Antibody Fv designs against an archaeal DUF59 domain-containing protein

The Fv covers a helical face of this archaeal DUF59 domain-containing protein, where basic side chains lie among small hydrophobic patches. It also reaches the following loop, a neighbouring strand and the C-terminus. Every structure and binding effect here is a computational prediction, and none is measured.

Target: MPASGMADRRLDKIRRRVATALSSWNDPHGHGPVTKTGALKGVDVDSNGEVKIAFTPSRPHCPCCLLDLAKMRKTLLQQKRVESVHIEVIGVLESSRWTKVINQ

Starting Fv: VH: EVQLVESGGGLVKPGGSLKLSCTASGFTFSSYHMSWVRQTPEKRLEWVAFINRSGSGAYYPDTVKGRFTISRDNAENTLYLQMSSLKSEDTAIYYCARLRKDILDYWGLGTTLTVSS VL: DIQMTQSPSSLSASLGGRVTITCKASQDTLDWVAWYQHKPGKGPRLLIHYANKLQPGIPSRFSGSGSGRDYSFSISNLEPEDVATYYCLQNIMMYSFGAGTKLELK

In silico complex, binder last:
Amino acid sequence: MPASGMADRRLDKIRRRVATALSSWNDPHGHGPVTKTGALKGVDVDSNGEVKIAFTPSRPHCPCCLLDLAKMRKTLLQQKRVESVHIEVIGVLESSRWTKVINQ
Amino acid sequence: EVQLVESGGGLVKPGGSLKLSCTASGFTFSSYHMSWVRQTPEKRLEWVAFINRSGSGAYYPDTVKGRFTISRDNAENTLYLQMSSLKSEDTAIYYCARLRKDILDYWGLGTTLTVSS
Amino acid sequence: DIQMTQSPSSLSASLGGRVTITCKASQDTLDWVAWYQHKPGKGPRLLIHYANKLQPGIPSRFSGSGSGRDYSFSISNLEPEDVATYYCLQNIMMYSFGAGTKLELK
Repeated sequence: MPASGMADRRLDKIRRRVATALSSWNDPHGHGPVTKTGALKGVDVDSNGEVKIAFTPSRPHCPCCLLDLAKMRKTLLQQKRVESVHIEVIGVLESSRWTKVINQ
Repeated sequence: EVQLVESGGGLVKPGGSLKLSCTASGFTFSSYHMSWVRQTPEKRLEWVAFINRSGSGAYYPDTVKGRFTISRDNAENTLYLQMSSLKSEDTAIYYCARLRKDILDYWGLGTTLTVSS
Repeated sequence: DIQMTQSPSSLSASLGGRVTITCKASQDTLDWVAWYQHKPGKGPRLLIHYANKLQPGIPSRFSGSGSGRDYSFSISNLEPEDVATYYCLQNIMMYSFGAGTKLELK
């Protein structure tokens, strides 16, 4: 059983930092925050600061979407107590290649 | 203090194979992603492999993909690089390096691979 | 693929002097640039990360600056121990190093 109180508050702080960063991250093609466009398919954060994101890019053939995802991952990594970020690209042709390139 | 010590370098003919090791101490090895980076005779630094902290994910540049395999044994605090189908352009000093938040913050002393006829 | 164009390739300077090394990235790196010192027989040593953040234990005479695609690294009050090759690195997407700058003392 996870310990109450201290561990829960730490995890909640990490979750809030991640959520704030994502809600401020706009789609590179002008469709608004990634939290509102449907591009963000899931977020998991653990108490060790490991963040996992499932994401479908808006234009899967556009190099700017690849660079934008790489920038988003780095911005999340800068957050206090975030120790790793993995973005799983899903739902597009070449999802596996995108996932490999972005998470390096 | 953080220490990374590479070993296993040597002289190999083209087409050959060699396995490098890197022993870690002074930090919790299983908590960190790791990489191999090499320095060519021309003094260029090139990233050659990445492995996540658990060993479940590994990544390579196209120049070595399919020929190099990074692995780790967290119980033995050891990182490995298995190299095969070696080419003369693989001649380099190979460093293991620790990653924290994608920053290569500590490097070993290096071990030299020479691929020559 | 992000290329880092580092200059100059070598330079000479006097003890107590100041030197500046530059790196130009082929694309915006959002300050994800690091600077390394490398001496023969040793591993590279991280000096600066995120363009201008000094690593703990590194003397304040080392500094970094820049943004976007243009980054600079400076050493003030040069000491004999600063004789080395210096590299920039982008790590916004994968890892690309500059070609290096060999620093010598006059």

Numbering is sequential along each chain. Binder residues are marked HC (heavy chain) or LC (light chain), and unmarked residues are the target's. Each design is made from, and compared with, the best so far, called the parent sequence.

1. HC Y59F/D102Y is predicted to impair binding severely. In the parent sequence, HC D102 forms salt bridges with R73 and K74, and HC Y59 lies against K100 and Q104. The design has no reliable pose. Losing the carboxylate seems costlier than losing a hydroxyl, but the changes are not separated.

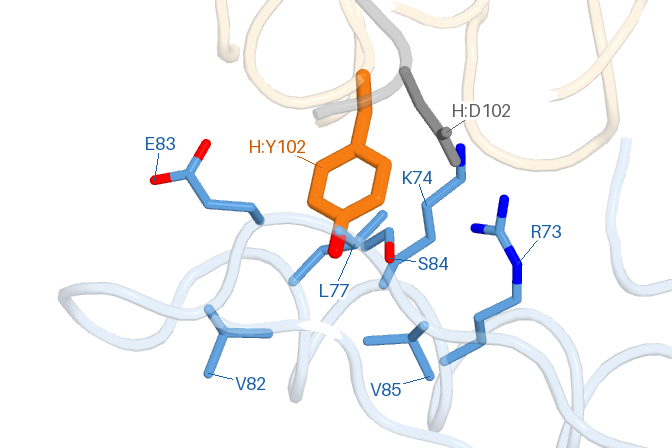
HC D102Y laid onto the parent pose near R73, K74 and L77, with the old side chain gray, the new one orange and target residues blue. The close-ups each come from a single predicted structure, whose polar contacts are dashed; a bond that most other predictions lack is treated as absent in the text.

2. With HC R53Y/K101R and LC M93I, predicted affinity falls. The changes disturb three sites: the HC R53 salt bridge to E50, the HC K101 hydrogen bonds to the backbone of L77, Q79 and V82, and LC M93's hydrophobic contact with L66, A70 and V101. Without a dependable pose, the cause stays open.

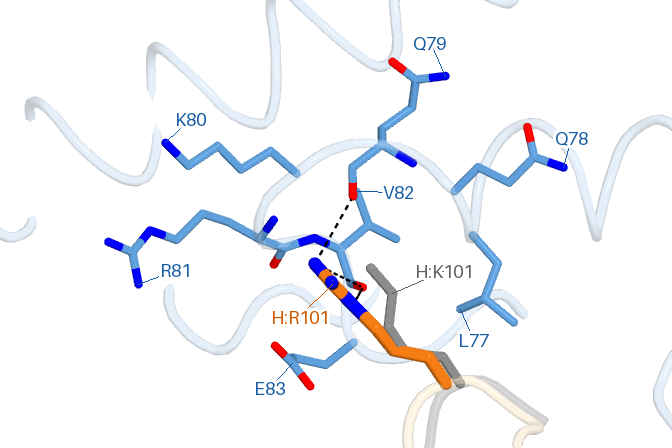
HC K101R beside target residues L77 through E83.

3. HC Y59G/R100E with LC Y50S is less likely to bind, by the model. Its placement is uncertain, but it removes two rings that cover K100, Q104 and Q78. It also reverses the charge that pairs with E83, so lost packing and repulsion are both plausible.

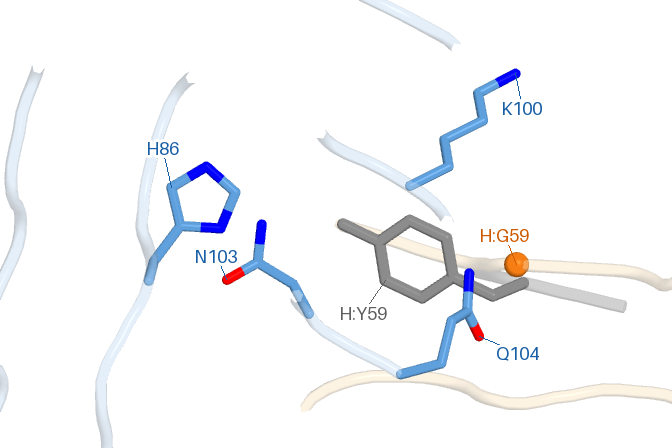
HC Y59G with H86, K100, N103 and Q104.

4. Predicted affinity rises with HC G57R/D102E and LC L30N, and this becomes the parent sequence. HC R57 reaches H86, adding packing and a hydrogen bond despite the nearby positive charge of K52. HC E102 keeps the bridges to R73 and K74 with a longer side chain. LC N30 still touches K71, which now also pairs with LC D28, while HC R53 loses its packing against E50. Any of the three changes could contribute.

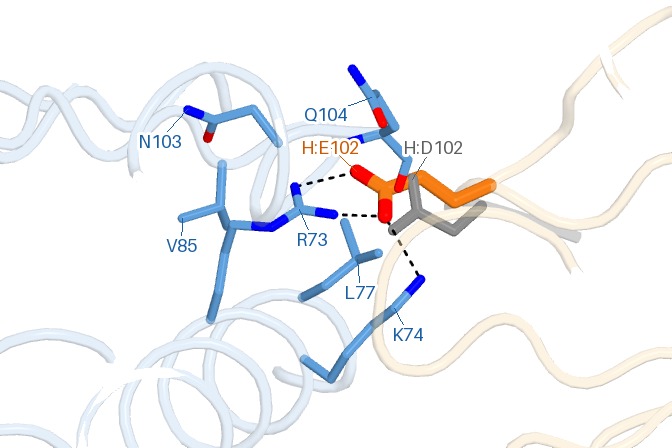
HC D102E with R73, K74 and L77.

5. The modelled interface improves with LC M93I/M94G, and both changes carry forward. LC I93 rests on L67 and A70, where methionine touched L66, A70 and V101. LC G94 gives up packing against V101 and Q104 and only grazes the latter. Added contact does not explain the gain; perhaps the loop fits more easily without two long, flexible side chains.

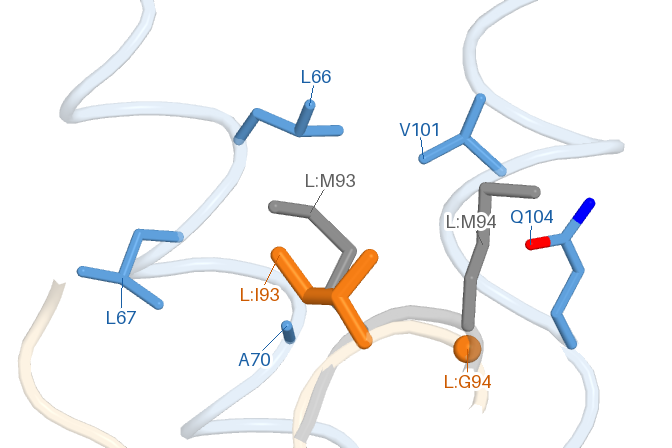
LC M93I/M94G with L66, L67, A70, V101 and Q104.

6. HC Y59V/R100L/K101R makes predicted affinity fall sharply. The pose shifts, and HC R101 keeps the backbone bond to V82 but loses those to L77 and Q79, pairing with E83 instead. Its broad guanidinium may fit poorly where a compact ammonium sits among carbonyls. HC V59 also loses K100 and N103, and HC R57 no longer lies against H86. HC position 100 has no stable contact before or after.

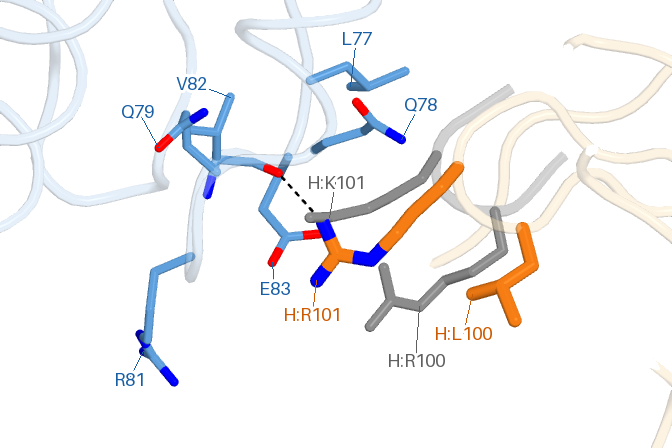
HC R100L/K101R near L77, Q79, V82 and E83.

7. With HC R53Y and LC Y50F/Y95E, the modelled interface deteriorates badly. HC Y53 trades the E50 salt bridge for hydrogen bonds to D46 and E50, and HC R57 takes over that pairing. LC F50 still touches Q78 but cannot hydrogen-bond to it, while LC E95 finds no target partner. HC Y59 and LC D28 lose packing against Q104 and K71 respectively. The unpaired acid may be costly, though it is not tested alone.

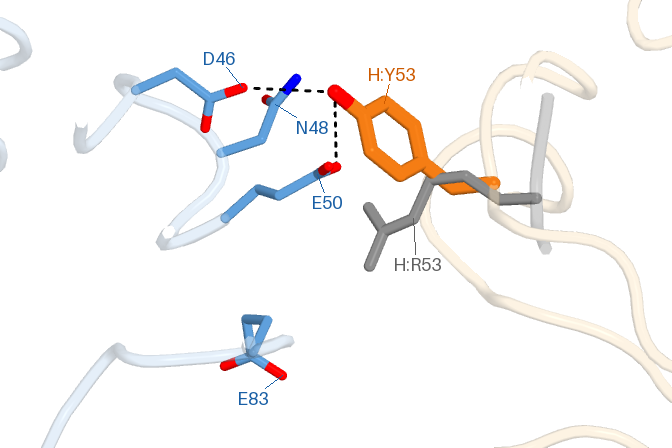
HC R53Y with D46, N48, E50 and E83.

8. HC R57K/R100E with LC G94I is far less likely to bind, by the model. No trustworthy pose emerges. Lysine may fail to reproduce arginine's contact with H86, and isoleucine may crowd Q104. HC R100 has no persistent contact in the parent sequence, though reversing its charge could still matter.

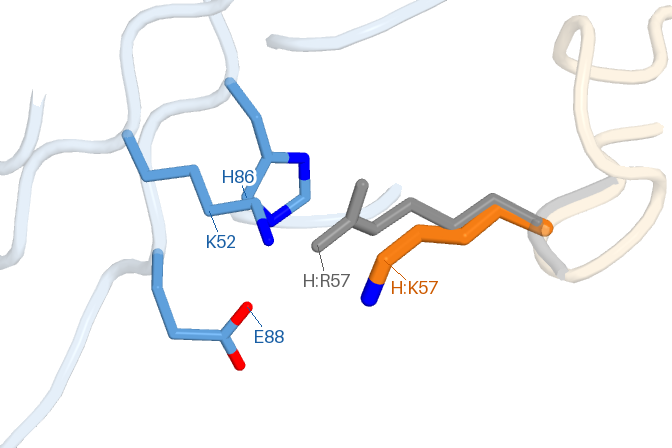
HC R57K laid onto the parent pose near K52, H86 and E88.

9. HC L99A with LC I92L is predicted to improve binding and becomes the parent sequence. LC L92 covers the same A70, K71 and K74, and neither residue at HC position 99 holds a target contact. The differences lie elsewhere: HC H33 bonds to the E83 backbone, and HC R53 bonds to the N48 backbone and leans on E83. Meanwhile the LC Y50 hydrogen bond to Q78 disappears, as do contacts from HC Y59 to K100 and LC I93 to L67. The loops may be settling differently.

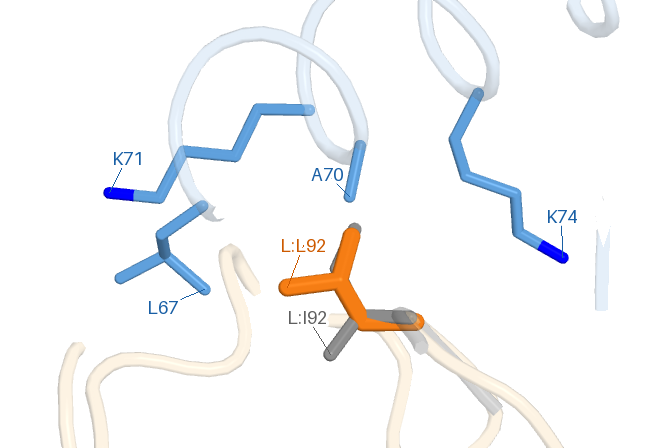
LC I92L with L67, A70, K71 and K74.

10. Predicted affinity is essentially unchanged by HC S31N/H33A, so the parent sequence stays. HC position 31 has no lasting target contact either way. Alanine removes the HC H33 bond to the E83 backbone, which suggests that this bond contributes little.

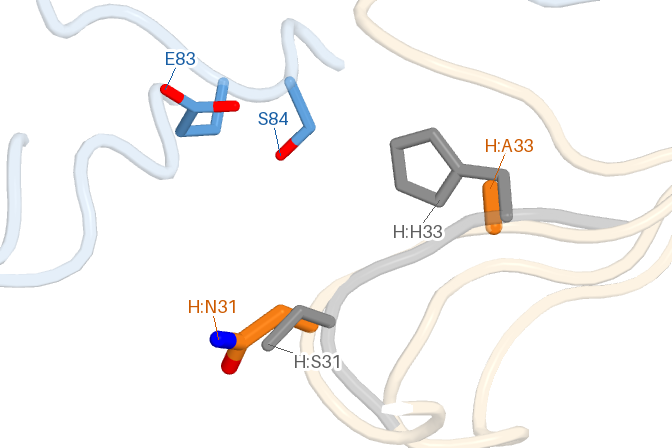
HC S31N/H33A with E83 and S84.

11. HC E102W with LC D28V decreases predicted affinity greatly. Both acids facing the basic helix are gone, along with their bridges to K71, R73 and K74. The Fv takes a different pose, with HC W102 against R59, H61, C62 and P63 and the LC V28 backbone bonded to Q104. Those charge pairs probably help set the original orientation.

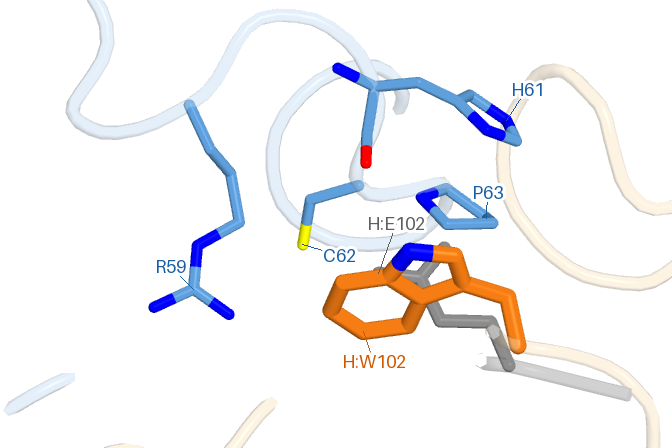
HC E102W near R59, H61, C62 and P63, with the old binder laid onto the new pose.

12. HC S31N with LC T29V is about as likely to bind as the parent sequence, by the model, and is not kept. Neither position engages the target consistently, before or after.

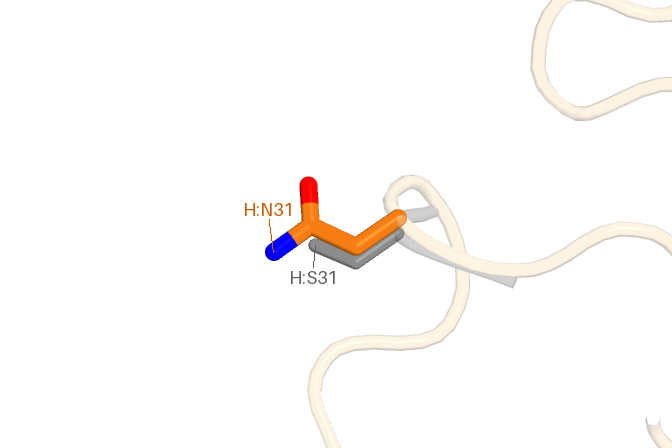
HC S31N, with no target residue close enough to draw.

13. With HC S31N and LC T29V/D31N, predicted affinity holds level and the parent sequence stands. LC D31 has no regular target partner, which may be why its charge is dispensable.

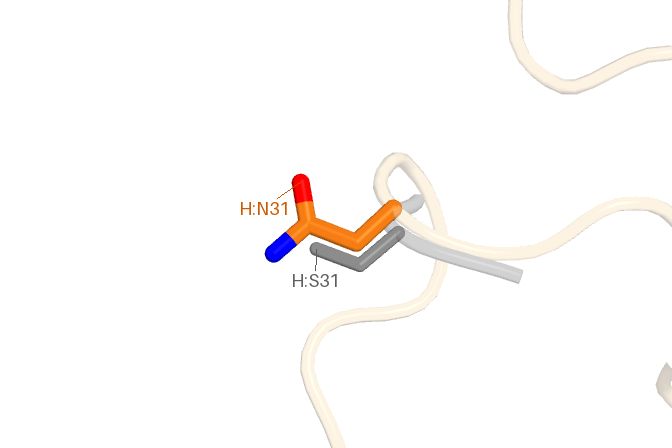
HC S31N in this design, with no target residue within drawing range.

14. LC T29V/D31N leaves predicted affinity about the same and is not carried forward. Although close in sequence to the residues that meet K71, neither position makes a stable contact in either form.

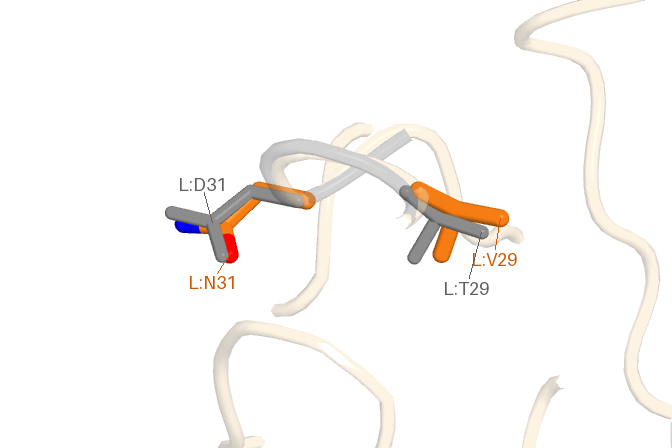
LC T29V/D31N, with no target residue near enough to show.

15. The modelled interface deteriorates with LC D28P/N30D/Y50Q. LC P28 touches L67 but gives up the K71 salt bridge, and LC D30 lies against K71 without replacing it. LC Q50 only brushes Q78, which the tyrosine ring covered. Either loss could matter, and a nearby acid apparently need not recreate a charge pair.

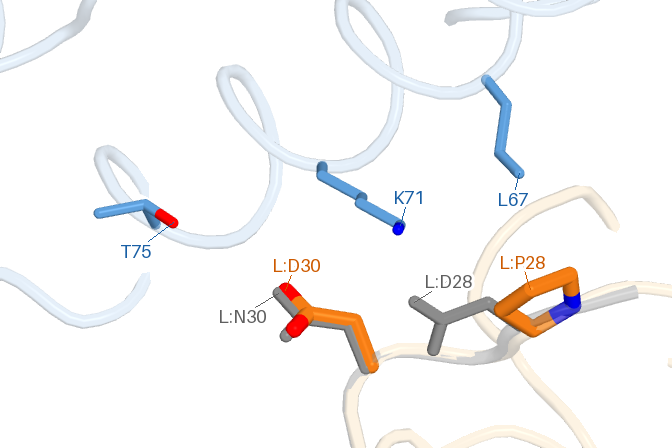
LC D28P/N30D with L67, K71 and T75.

16. Predicted affinity falls steeply for HC R53Y/K101R with LC N91D. HC R101 bonds to the backbone of L77 and Q78, losing Q79 and V82, so arginine again fails to copy lysine's pattern. HC Y53 hydrogen-bonds to E50 but loses the salt bridge and the N48 and E83 contacts. LC D91 keeps its backbone bond to K74 without gaining a salt bridge. The cost may be shared.

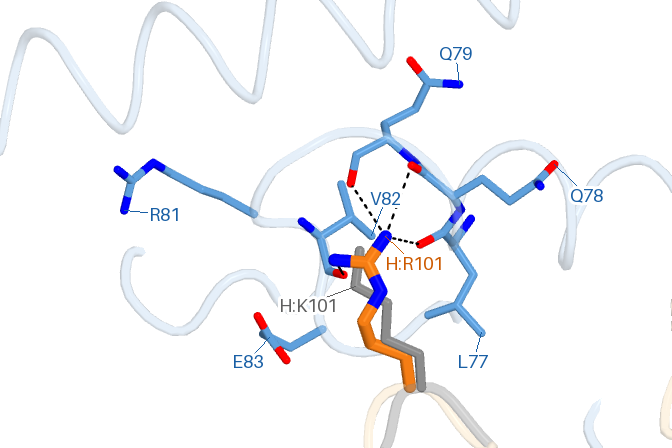
HC K101R with L77, Q78, Q79 and V82.

17. HC E102D with LC N30D is predicted to impair binding. HC D102 still bridges R73 and K74, and LC D30 still touches K71, though LC D28 loses its packing there. The contacts explain little. Glutamate may offer better geometry, or a second acid may unsettle LC D28.

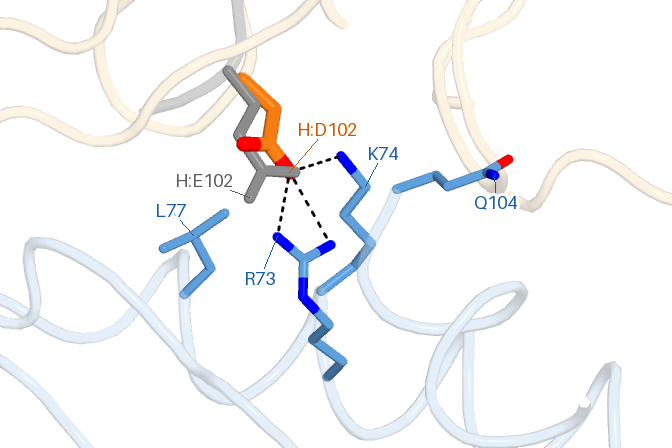
HC E102D with R73, K74, L77 and Q104.

18. With LC L92I/G94R, predicted affinity decreases. LC I92 keeps the same helix contacts, while LC R94 retains the backbone bond that glycine now makes with Q104 and adds packing. LC Y50 regains its bond to Q78, but LC I93 loses V101. Bulk at LC position 94 may displace its neighbour, or leucine may simply fit LC position 92 better.

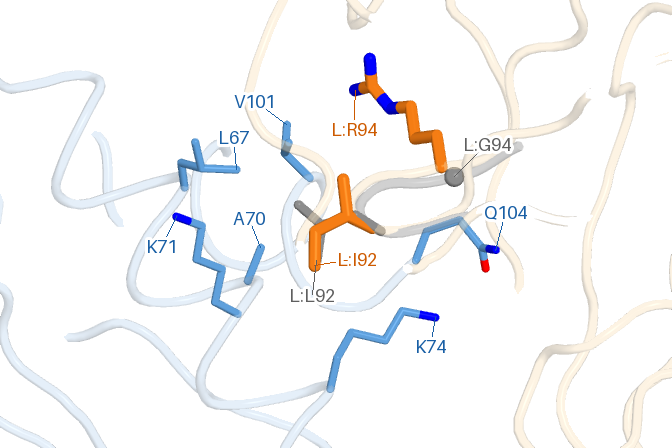
LC L92I/G94R with A70, K71, K74, V101 and Q104.

The best overall is design 9, which carries HC G57R/L99A/D102E and LC L30N/I92L/M93I/M94G. Its predicted affinity is far above that of the starting Fv, and its interface is modelled with confidence.

Final Fv: VH: EVQLVESGGGLVKPGGSLKLSCTASGFTFSSYHMSWVRQTPEKRLEWVAFINRSGSRAYYPDTVKGRFTISRDNAENTLYLQMSSLKSEDTAIYYCARARKEILDYWGLGTTLTVSS VL: DIQMTQSPSSLSASLGGRVTITCKASQDTNDWVAWYQHKPGKGPRLLIHYANKLQPGIPSRFSGSGSGRDYSFSISNLEPEDVATYYCLQNLIGYSFGAGTKLELK

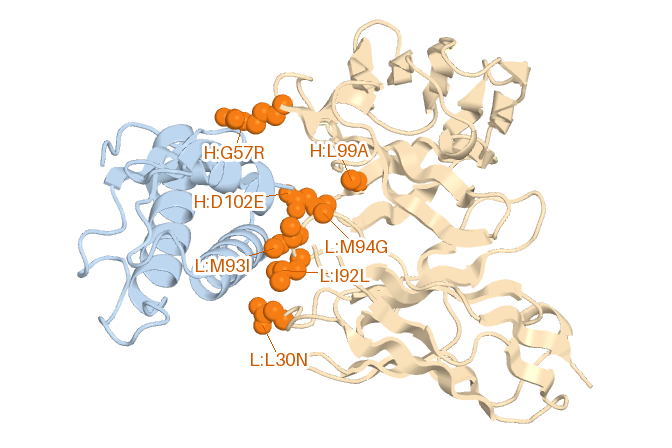
The final complex, with the target pale blue, the binder pale orange and side chains that differ from the start as orange spheres.

The predictions favor acids facing the basic helix: glutamate at HC 102 for R73 and K74, and aspartate at LC 28 for K71, with neutral asparagine at LC 30. They favor lysine at HC 101 for the backbone of L77, Q79 and V82, and arginines at HC 53 and HC 57 for E50 and H86. Aromatic rings supply packing, with HC W47 and HC Y59 at the target's C-terminus and LC W32 and LC Y50 around Q78. Aliphatic LC L92 and LC I93 cover the patch around A70, followed by a small LC G94.

Because the changes come in groups, these preferences are inferences. They argue against removing the paired acids, replacing HC K101 with arginine or HC R53 with tyrosine, shrinking the contacting tyrosines, placing an acid at HC 100 or LC 95, and enlarging LC G94. The changes tried at HC 31, HC 33, LC 29 and LC 31 make little predicted difference.